# Reading the interface of a minibinder for a tail fiber assembly protein

The starting design is a 94-residue minibinder that lays its second and third helices against a tail fiber assembly protein from Pectobacterium zantedeschiae.

Target sequence, possibly a single domain: MGKWVTDLEAQRQTLIVNKKSELNTRLSQASERIQVLSDAIELNLATEEEKNELKAWRNYRLQLSRVDINSEQFVFPDIPSLA

Starting binder: SLSPLYHFIKKFDFDIDTLEEMIEDVNTYFRMLQSMLNQYQKQKQQIGAGGKKKQKQIEKFINYLYKSLEELLKILEILAEKLKKKEEKEKQQQ

Computed backbone of the complex, before any changes:
Amino acid sequence: MGKWVTDLEAQRQTLIVNKKSELNTRLSQASERIQVLSDAIELNLATEEEKNELKAWRNYRLQLSRVDINSEQFVFPDIPSLA
Amino acid sequence: SLSPLYHFIKKFDFDIDTLEEMIEDVNTYFRMLQSMLNQYQKQKQQIGAGGKKKQKQIEKFINYLYKSLEELLKILEILAEKLKKKEEKEKQQQ
């Protein structure tokens, strides 16, 4: 069945594209939150909770930057749970 | 986890009709999960910053969907490879 072979390649490529897009979205989310929290700290307006949140988001962004989307054991890191 | 199904398929020999039926069934499930993924990604975009608990729940399910889609695609790949080999052997015998 030639149809199934061509479908598989398209399905594989779509999954890869979707994973890359999701990863970029999560990186952008993390960077935006980090910037706001960093501004709060520099203005001496940050609560202790916000300082802890910054550490969590920075660790999360670092984990995202090290993700291998081609790994058999690929798993997205969990979003920070400091809420 | 679909690892037991993958290893079962890898271990046993199946005729062409069975392989084609298995491919069709697994592909139907793959497309269902892909539709769910698209739906949850849209919900995630609509929540905004205020829904941290719901956003976390959606992202966990999205992570599960990506893992499941990858496992299903691996199953489709092994089924397709077995089908190709089976068809080549029958063609040589004719």

The binder's second helix reaches target Trp4, Gln11 and Glu22, while its third runs past target Leu8, Arg12, Leu15, Lys19 and Phe76. All structures and outcomes here come from computation, not experiment. Each variant is built on the running best and compared with it, and substitutions always refer to the binder.

## Glutamate 20 to asparagine, leucine 37 to lysine

Glu20 grazes target Met1, and Leu37 grazes target Asn18. Do these substitutions help or hurt?

They hurt predicted binding badly, and no reliable pose emerges. Such light contacts do not explain the loss, though replacing a leucine with a charge could disturb the binder's own packing.

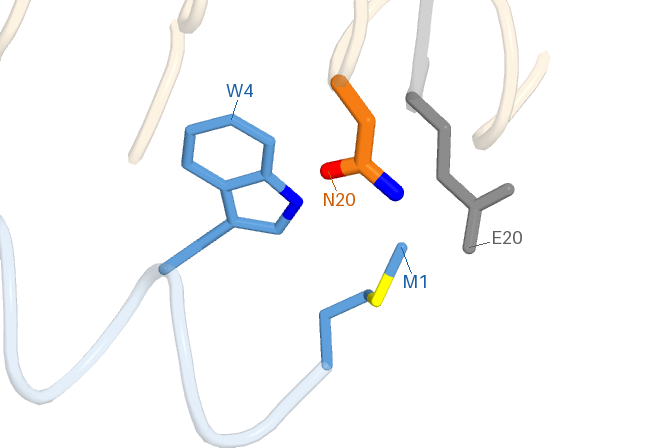
Glutamate 20 to asparagine on the earlier pose, near target Met1 and Trp4, with the old side chain gray, the new one orange and target residues blue. These views use one predicted model apiece and draw its polar contacts as dashes; the text follows the consensus of the predictions, so the two can differ.

## Arginine 31 to tyrosine, leucine 69 to alanine, leucine 83 to alanine

Arg31 has no steady partner, Leu69 rests on target Leu15, and Leu83 brushes target Met1. Is the binder improved?

It appears not; predicted binding worsens sharply, with no dependable placement. Shortening Leu69 may leave a hydrophobic gap, although its effect is not isolated.

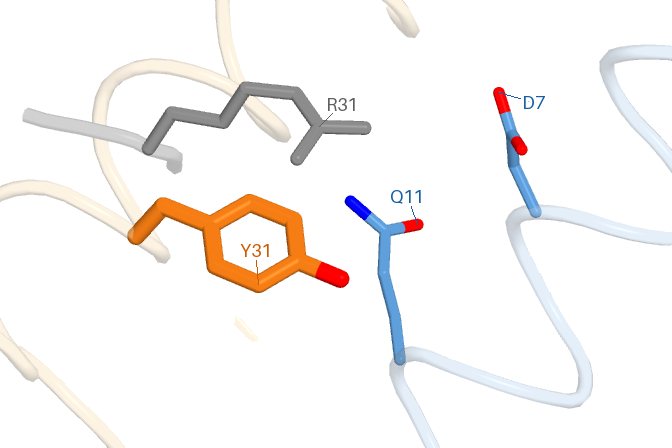
Arginine 31 to tyrosine on the earlier pose, with target Asp7 and Gln11.

## Phenylalanine 30 to methionine, leucine 83 to asparagine

Phe30 lies against target Gln11, and Leu83 just reaches target Met1. True or false: these substitutions change binding very little.

False; modelled binding deteriorates greatly, and the pose becomes uncertain. Flexible methionine may replace a flat ring poorly, or asparagine may weaken the helix.

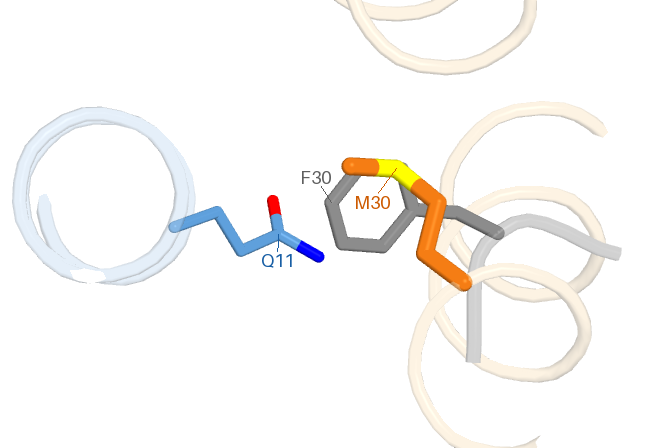
Phenylalanine 30 to methionine on the earlier pose, with target Gln11.

## Lysine 56 to methionine, glutamate 70 to alanine

Lys56 leans on target Ile79. Glu70 forms salt bridges with target Arg12 and Lys19 and touches Leu15. How well does this variant bind?

It is predicted to bind less well than before. Met56 contacts target Ile79 and Ser81, but Ala70 only skims Leu15. Leaving this basic patch without the acid at position 70 is a likely cost.

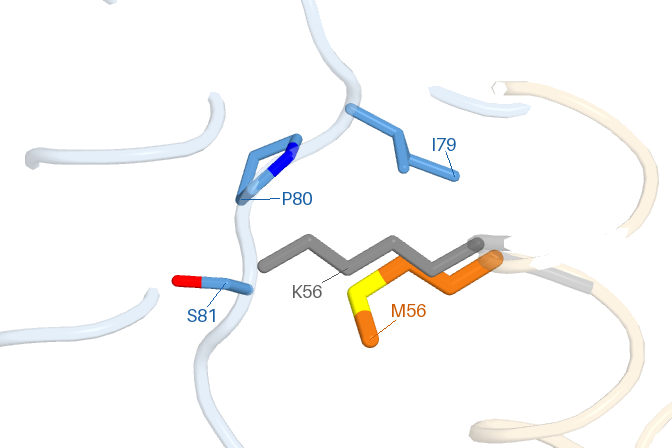
Lysine 56 to methionine, with target Ile79, Pro80 and Ser81.

## Isoleucine 23 to arginine, glutamine 55 to glutamate, isoleucine 62 to asparagine

Ile23 sits against target Trp4, Gln55 grazes target Gln29, and Ile62 grazes target Glu22 and Arg26. What is the impact on binding strength?

Predicted strength is essentially unaffected, so the starting design stays. Each replacement keeps its predecessor's contacts, suggesting tolerant positions. A new salt bridge from binder Glu59 to target Arg26 brings no net gain.

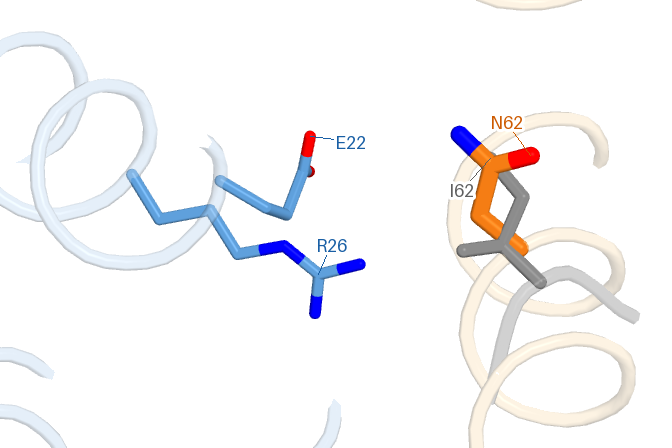
Isoleucine 62 to asparagine, with target Glu22 and Arg26.

## Tyrosine 66 to phenylalanine, leucine 83 to alanine

Tyr66 nestles among target Leu15, Asn18, Lys19, Glu22 and Phe76 and hydrogen-bonds to Asn18's backbone. Leu83 skims target Met1. Which word describes the consequence?

Decline, and a steep one in the prediction, with no trustworthy pose. Phenylalanine lacks the hydroxyl that may anchor this ring. However, every variant so far that replaces Leu83 also fares badly.

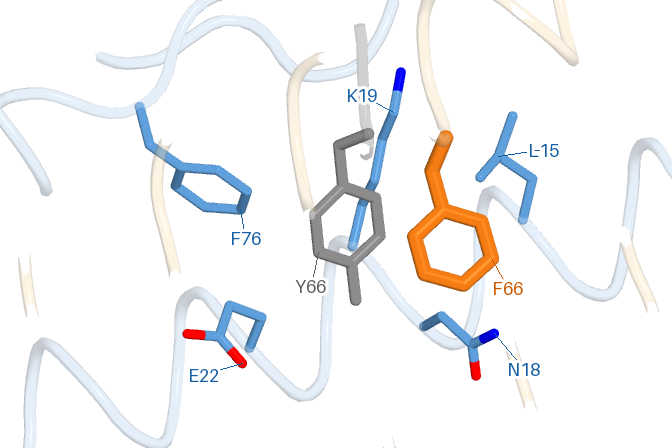
Tyrosine 66 to phenylalanine on the earlier pose, with target Leu15, Asn18, Lys19, Glu22 and Phe76.

## Leucine 73 to lysine, lysine 74 to leucine

Leu73 lies across target Gln11 and Arg12, and Lys74 meets target Glu72. Does the swap help or hurt?

It hurts heavily in the model, leaving the docking unresolved. It would put a positive charge beside target Arg12 and remove one beside Glu72, both plausibly unfavorable.

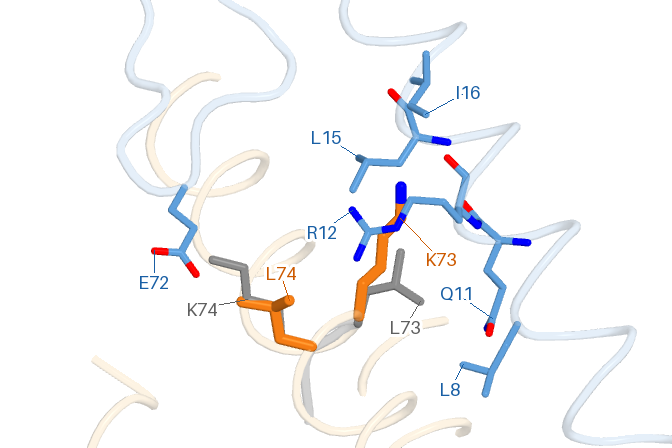
Leucine 73 to lysine and lysine 74 to leucine on the earlier pose, with target Leu8, Gln11, Arg12, Leu15, Ile16 and Glu72.

## Asparagine 27 to serine, lysine 44 to glutamine

Asn27 hydrogen-bonds to target Gln11. Lys44 pairs with target Glu22 but sits near the like-charged Arg26. Is the binder improved?

It appears not; computed binding worsens. Both replacements make only faint contact, and binder Glu70 loses its bridge to target Arg12. In this setting, a new hydrogen bond from binder Gln41 to target Glu22 apparently cannot compensate.

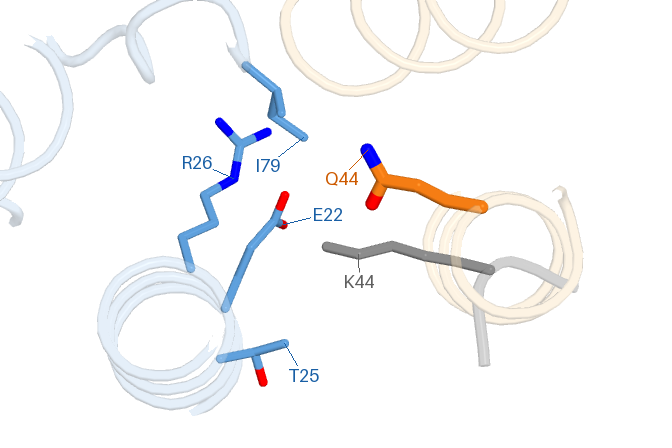
Lysine 44 to glutamine, with target Glu22, Thr25, Arg26 and Ile79.

## Phenylalanine 30 to histidine, tyrosine 66 to methionine

Phe30 covers target Gln11, while Tyr66 fills the site between target Leu15 and Phe76. True or false: binding changes very little.

False; predicted binding deteriorates severely, and no convincing complex forms. Methionine offers neither tyrosine's ring nor its hydroxyl, and histidine is smaller and more polar than phenylalanine. Either could be responsible.

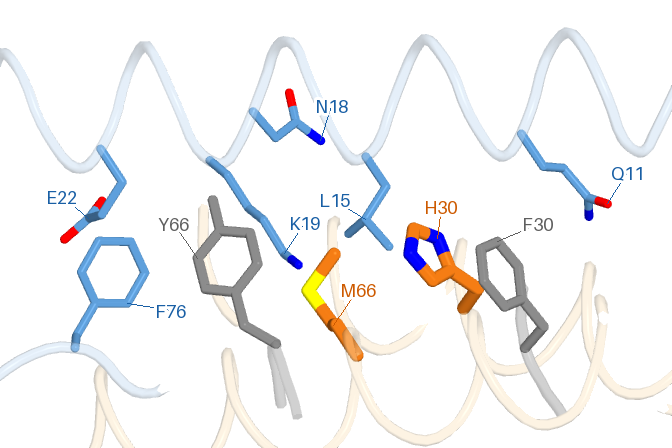
Tyrosine 66 to methionine and phenylalanine 30 to histidine on the earlier pose, with target Gln11, Leu15, Asn18, Lys19, Glu22 and Phe76.

## Lysine 52 to arginine, asparagine 63 to tryptophan, leucine 73 to tyrosine

Lys52 touches target Ala83 near Arg33. Asn63 hydrogen-bonds to target Arg26 and contacts Phe76, and Leu73 meets target Gln11 and Arg12. How well does this variant bind?

Far less well, according to the prediction. Arg52 has no steady partner, and Trp63 keeps only Phe76. Tyr73 additionally reaches target Leu8 and Leu15, but binder Tyr66 loses Leu15, so the added bulk may displace useful packing.

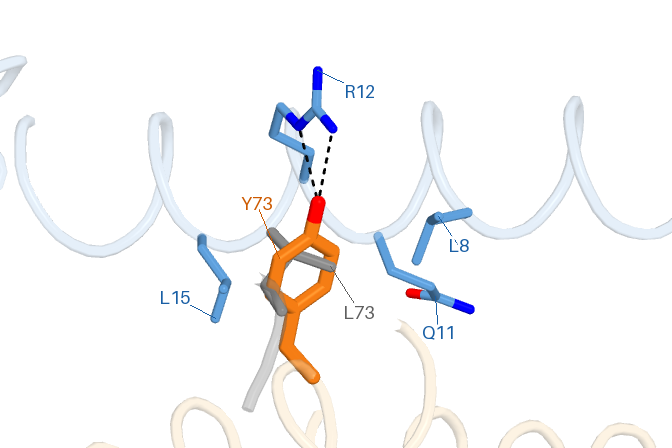
Leucine 73 to tyrosine, with target Leu8, Gln11, Arg12 and Leu15.

## Glutamate 59 to glutamine, leucine 69 to glutamine

Glu59 sits near the like-charged target Glu22, and Leu69 rests on target Leu15. What is the impact on binding strength?

Computed strength decreases greatly. Gln59 hydrogen-bonds to target Glu22 and contacts Ile79 and Leu82, while Gln69 hydrogen-bonds to target Asn18. Yet both position 69 and binder Tyr66 lose their packing on target Leu15, which probably outweighs those gains.

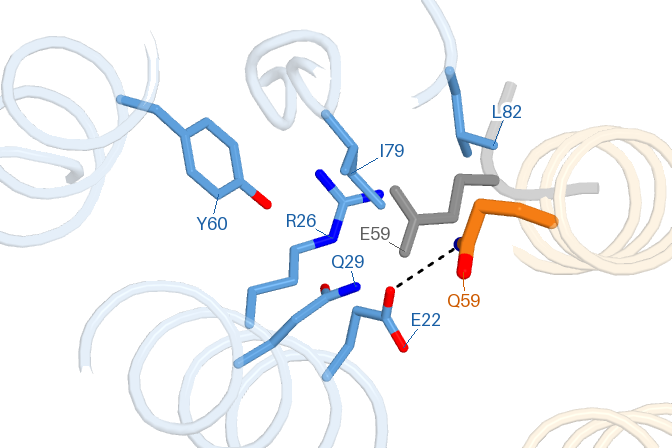
Glutamate 59 to glutamine, with target Glu22, Arg26, Gln29, Tyr60, Ile79 and Leu82.

## Lysine 56 to proline, leucine 83 to glutamate

Lys56 contacts target Ile79, and Leu83 brushes target Met1. Which word describes the consequence?

Decline, predicted to be large, with no credible pose. Proline lacks the backbone hydrogen that a helix needs and may kink it, though replacing Leu83 again clouds the cause.

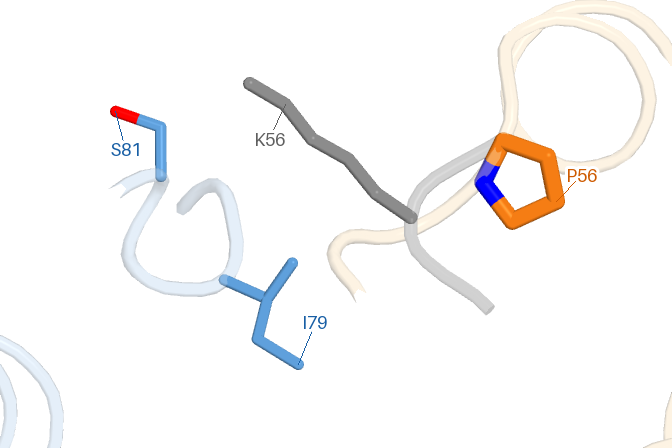
Lysine 56 to proline on the earlier pose, with target Ile79 and Ser81.

## Asparagine 27 to serine, glutamate 70 to aspartate, leucine 76 to glycine

Asn27 hydrogen-bonds to target Gln11, Glu70 bridges target Arg12 and Lys19, and Leu76 lies on target Leu8. Do these substitutions help or hurt?

They help predicted binding, and this variant becomes the running best. Ser27 has no steady contact, Gly76 grazes target Trp4 and Leu8, and Asp70 keeps only the Lys19 bridge. These thinner contacts do not explain the gain, though smaller side chains might let the helices settle better.

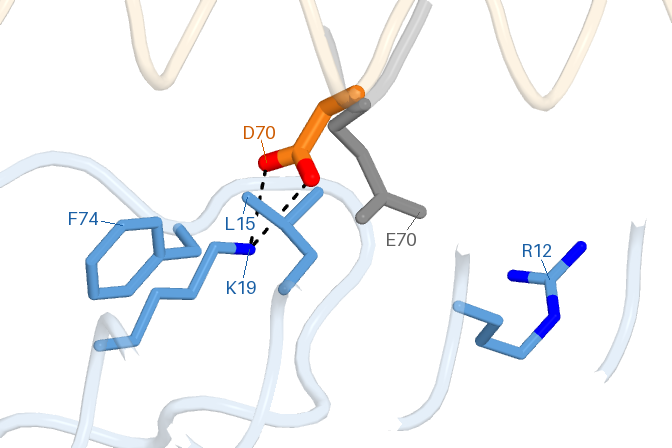
Glutamate 70 to aspartate, with target Arg12, Leu15, Lys19 and Phe74.

## Isoleucine 23 to glycine, glutamate 59 to asparagine

Ile23 presses on target Trp4, and Glu59 remains near target Glu22. Is the binder improved?

It appears so in the model, and both substitutions carry forward. Both new residues touch the target only lightly, but binder Glu20 now contacts target Met1 and hydrogen-bonds to Trp4 and the Gly2 backbone. Extra room at Trp4 and relief of charge repulsion may both contribute.

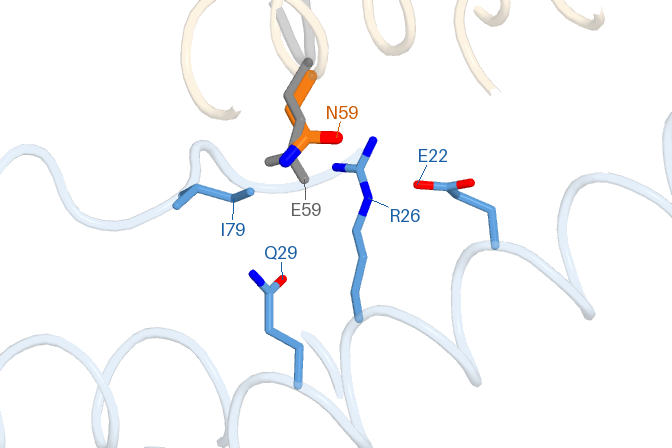
Glutamate 59 to asparagine, with target Glu22, Arg26, Gln29 and Ile79.

## Arginine 31 to aspartate, glycine 76 to glutamine

Arg31 now brushes target Gln11, and Gly76 grazes target Trp4 and Leu8. True or false: binding changes very little.

True, as predicted, so the running best stands. Both replacements hydrogen-bond to target Gln11, and Gln76 also contacts Leu8. Such bonds may merely replace bonds to water.

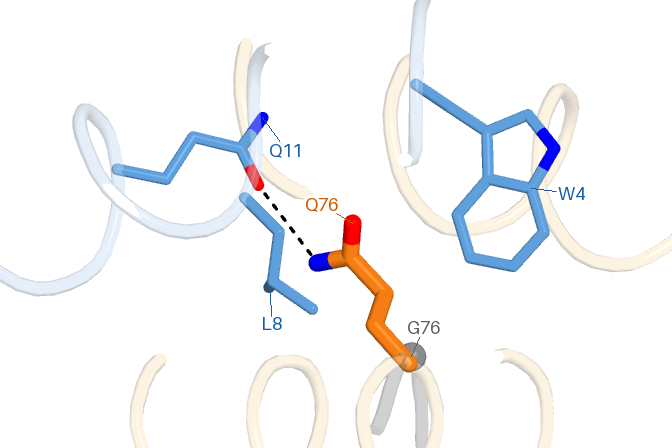
Glycine 76 to glutamine, with target Trp4, Leu8 and Gln11.

## Phenylalanine 30 to tryptophan, lysine 44 to glutamine

Phe30 rests on target Gln11, and Lys44 bridges to target Glu22 close to Arg26. How well does this variant bind?

It is expected to bind better, and it becomes the running best. Trp30 spans target Gln11 and Thr14, while Gln44 hydrogen-bonds to target Arg26 and contacts Ile79. A broader ring and less repulsion plausibly help. Gln44 also appeared in a weaker variant, so its value may depend on context.

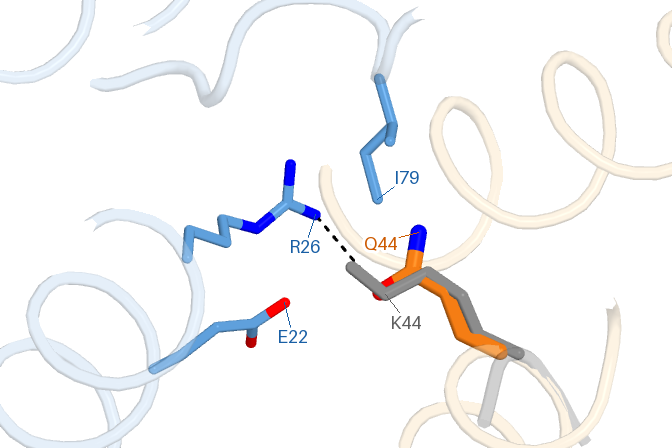
Lysine 44 to glutamine, with the old binder laid onto the new pose beside target Glu22, Arg26 and Ile79.

## Glutamate 20 to tyrosine, lysine 56 to leucine

Glu20 touches target Met1 and hydrogen-bonds to Gly2 and Trp4, while Lys56 lies against target Asp78. What is the impact on binding strength?

Predicted strength decreases, and neither substitution is kept. Tyr20 only skims Gly2 and Trp4. Leu56 still meets Asp78, but binder Asn59 loses its hydrogen bond there. Lost polar contacts at both ends are the likely cost.

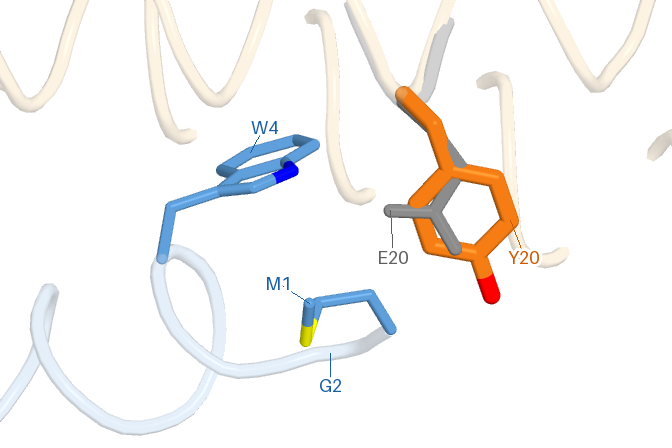
Glutamate 20 to tyrosine, with target Met1, Gly2 and Trp4.

## What this target wants from a binder

The best design carries Gly23, Ser27, Trp30, Gln44, Asn59, Asp70 and Gly76. It is predicted to bind far better than the start, with a confidently modelled interface.

Final binder: SLSPLYHFIKKFDFDIDTLEEMGEDVSTYWRMLQSMLNQYQKQQQQIGAGGKKKQKQINKFINYLYKSLDELLKIGEILAEKLKKKEEKEKQQQ

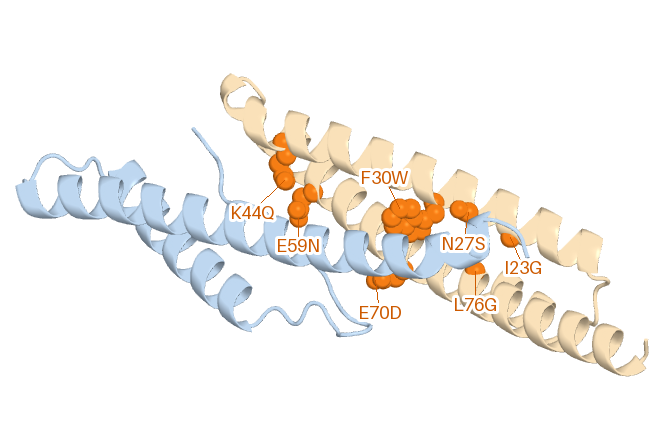
The final complex, with the target pale blue, the binder pale orange and side chains that differ from the start as orange spheres.

Because substitutions came in groups, these lessons are inferences. The predictions favor a central patch of binder Tyr66, Leu69 and Leu73 around target Leu15, with a large aromatic at position 30 over target Gln11 and Thr14. Around it, they favor binder acids at 70 and 77 facing target Lys19 and Arg12, and Lys74 facing target Glu72.

Near the oppositely charged target Glu22 and Arg26, neutral amides suit binder positions 44, 59 and 63, with the latter two hydrogen-bonding to the target's loop backbone at Phe76. At the target's N-terminus, the favored arrangement is binder Glu20 with room left at position 23.

The predictions argue against shrinking the central residues or making the leucines polar, adding bulk at 63 and 73 together, putting proline in the third helix, and replacing binder Lys56 or Leu83. Extra contacts alone are no guarantee of better predicted binding.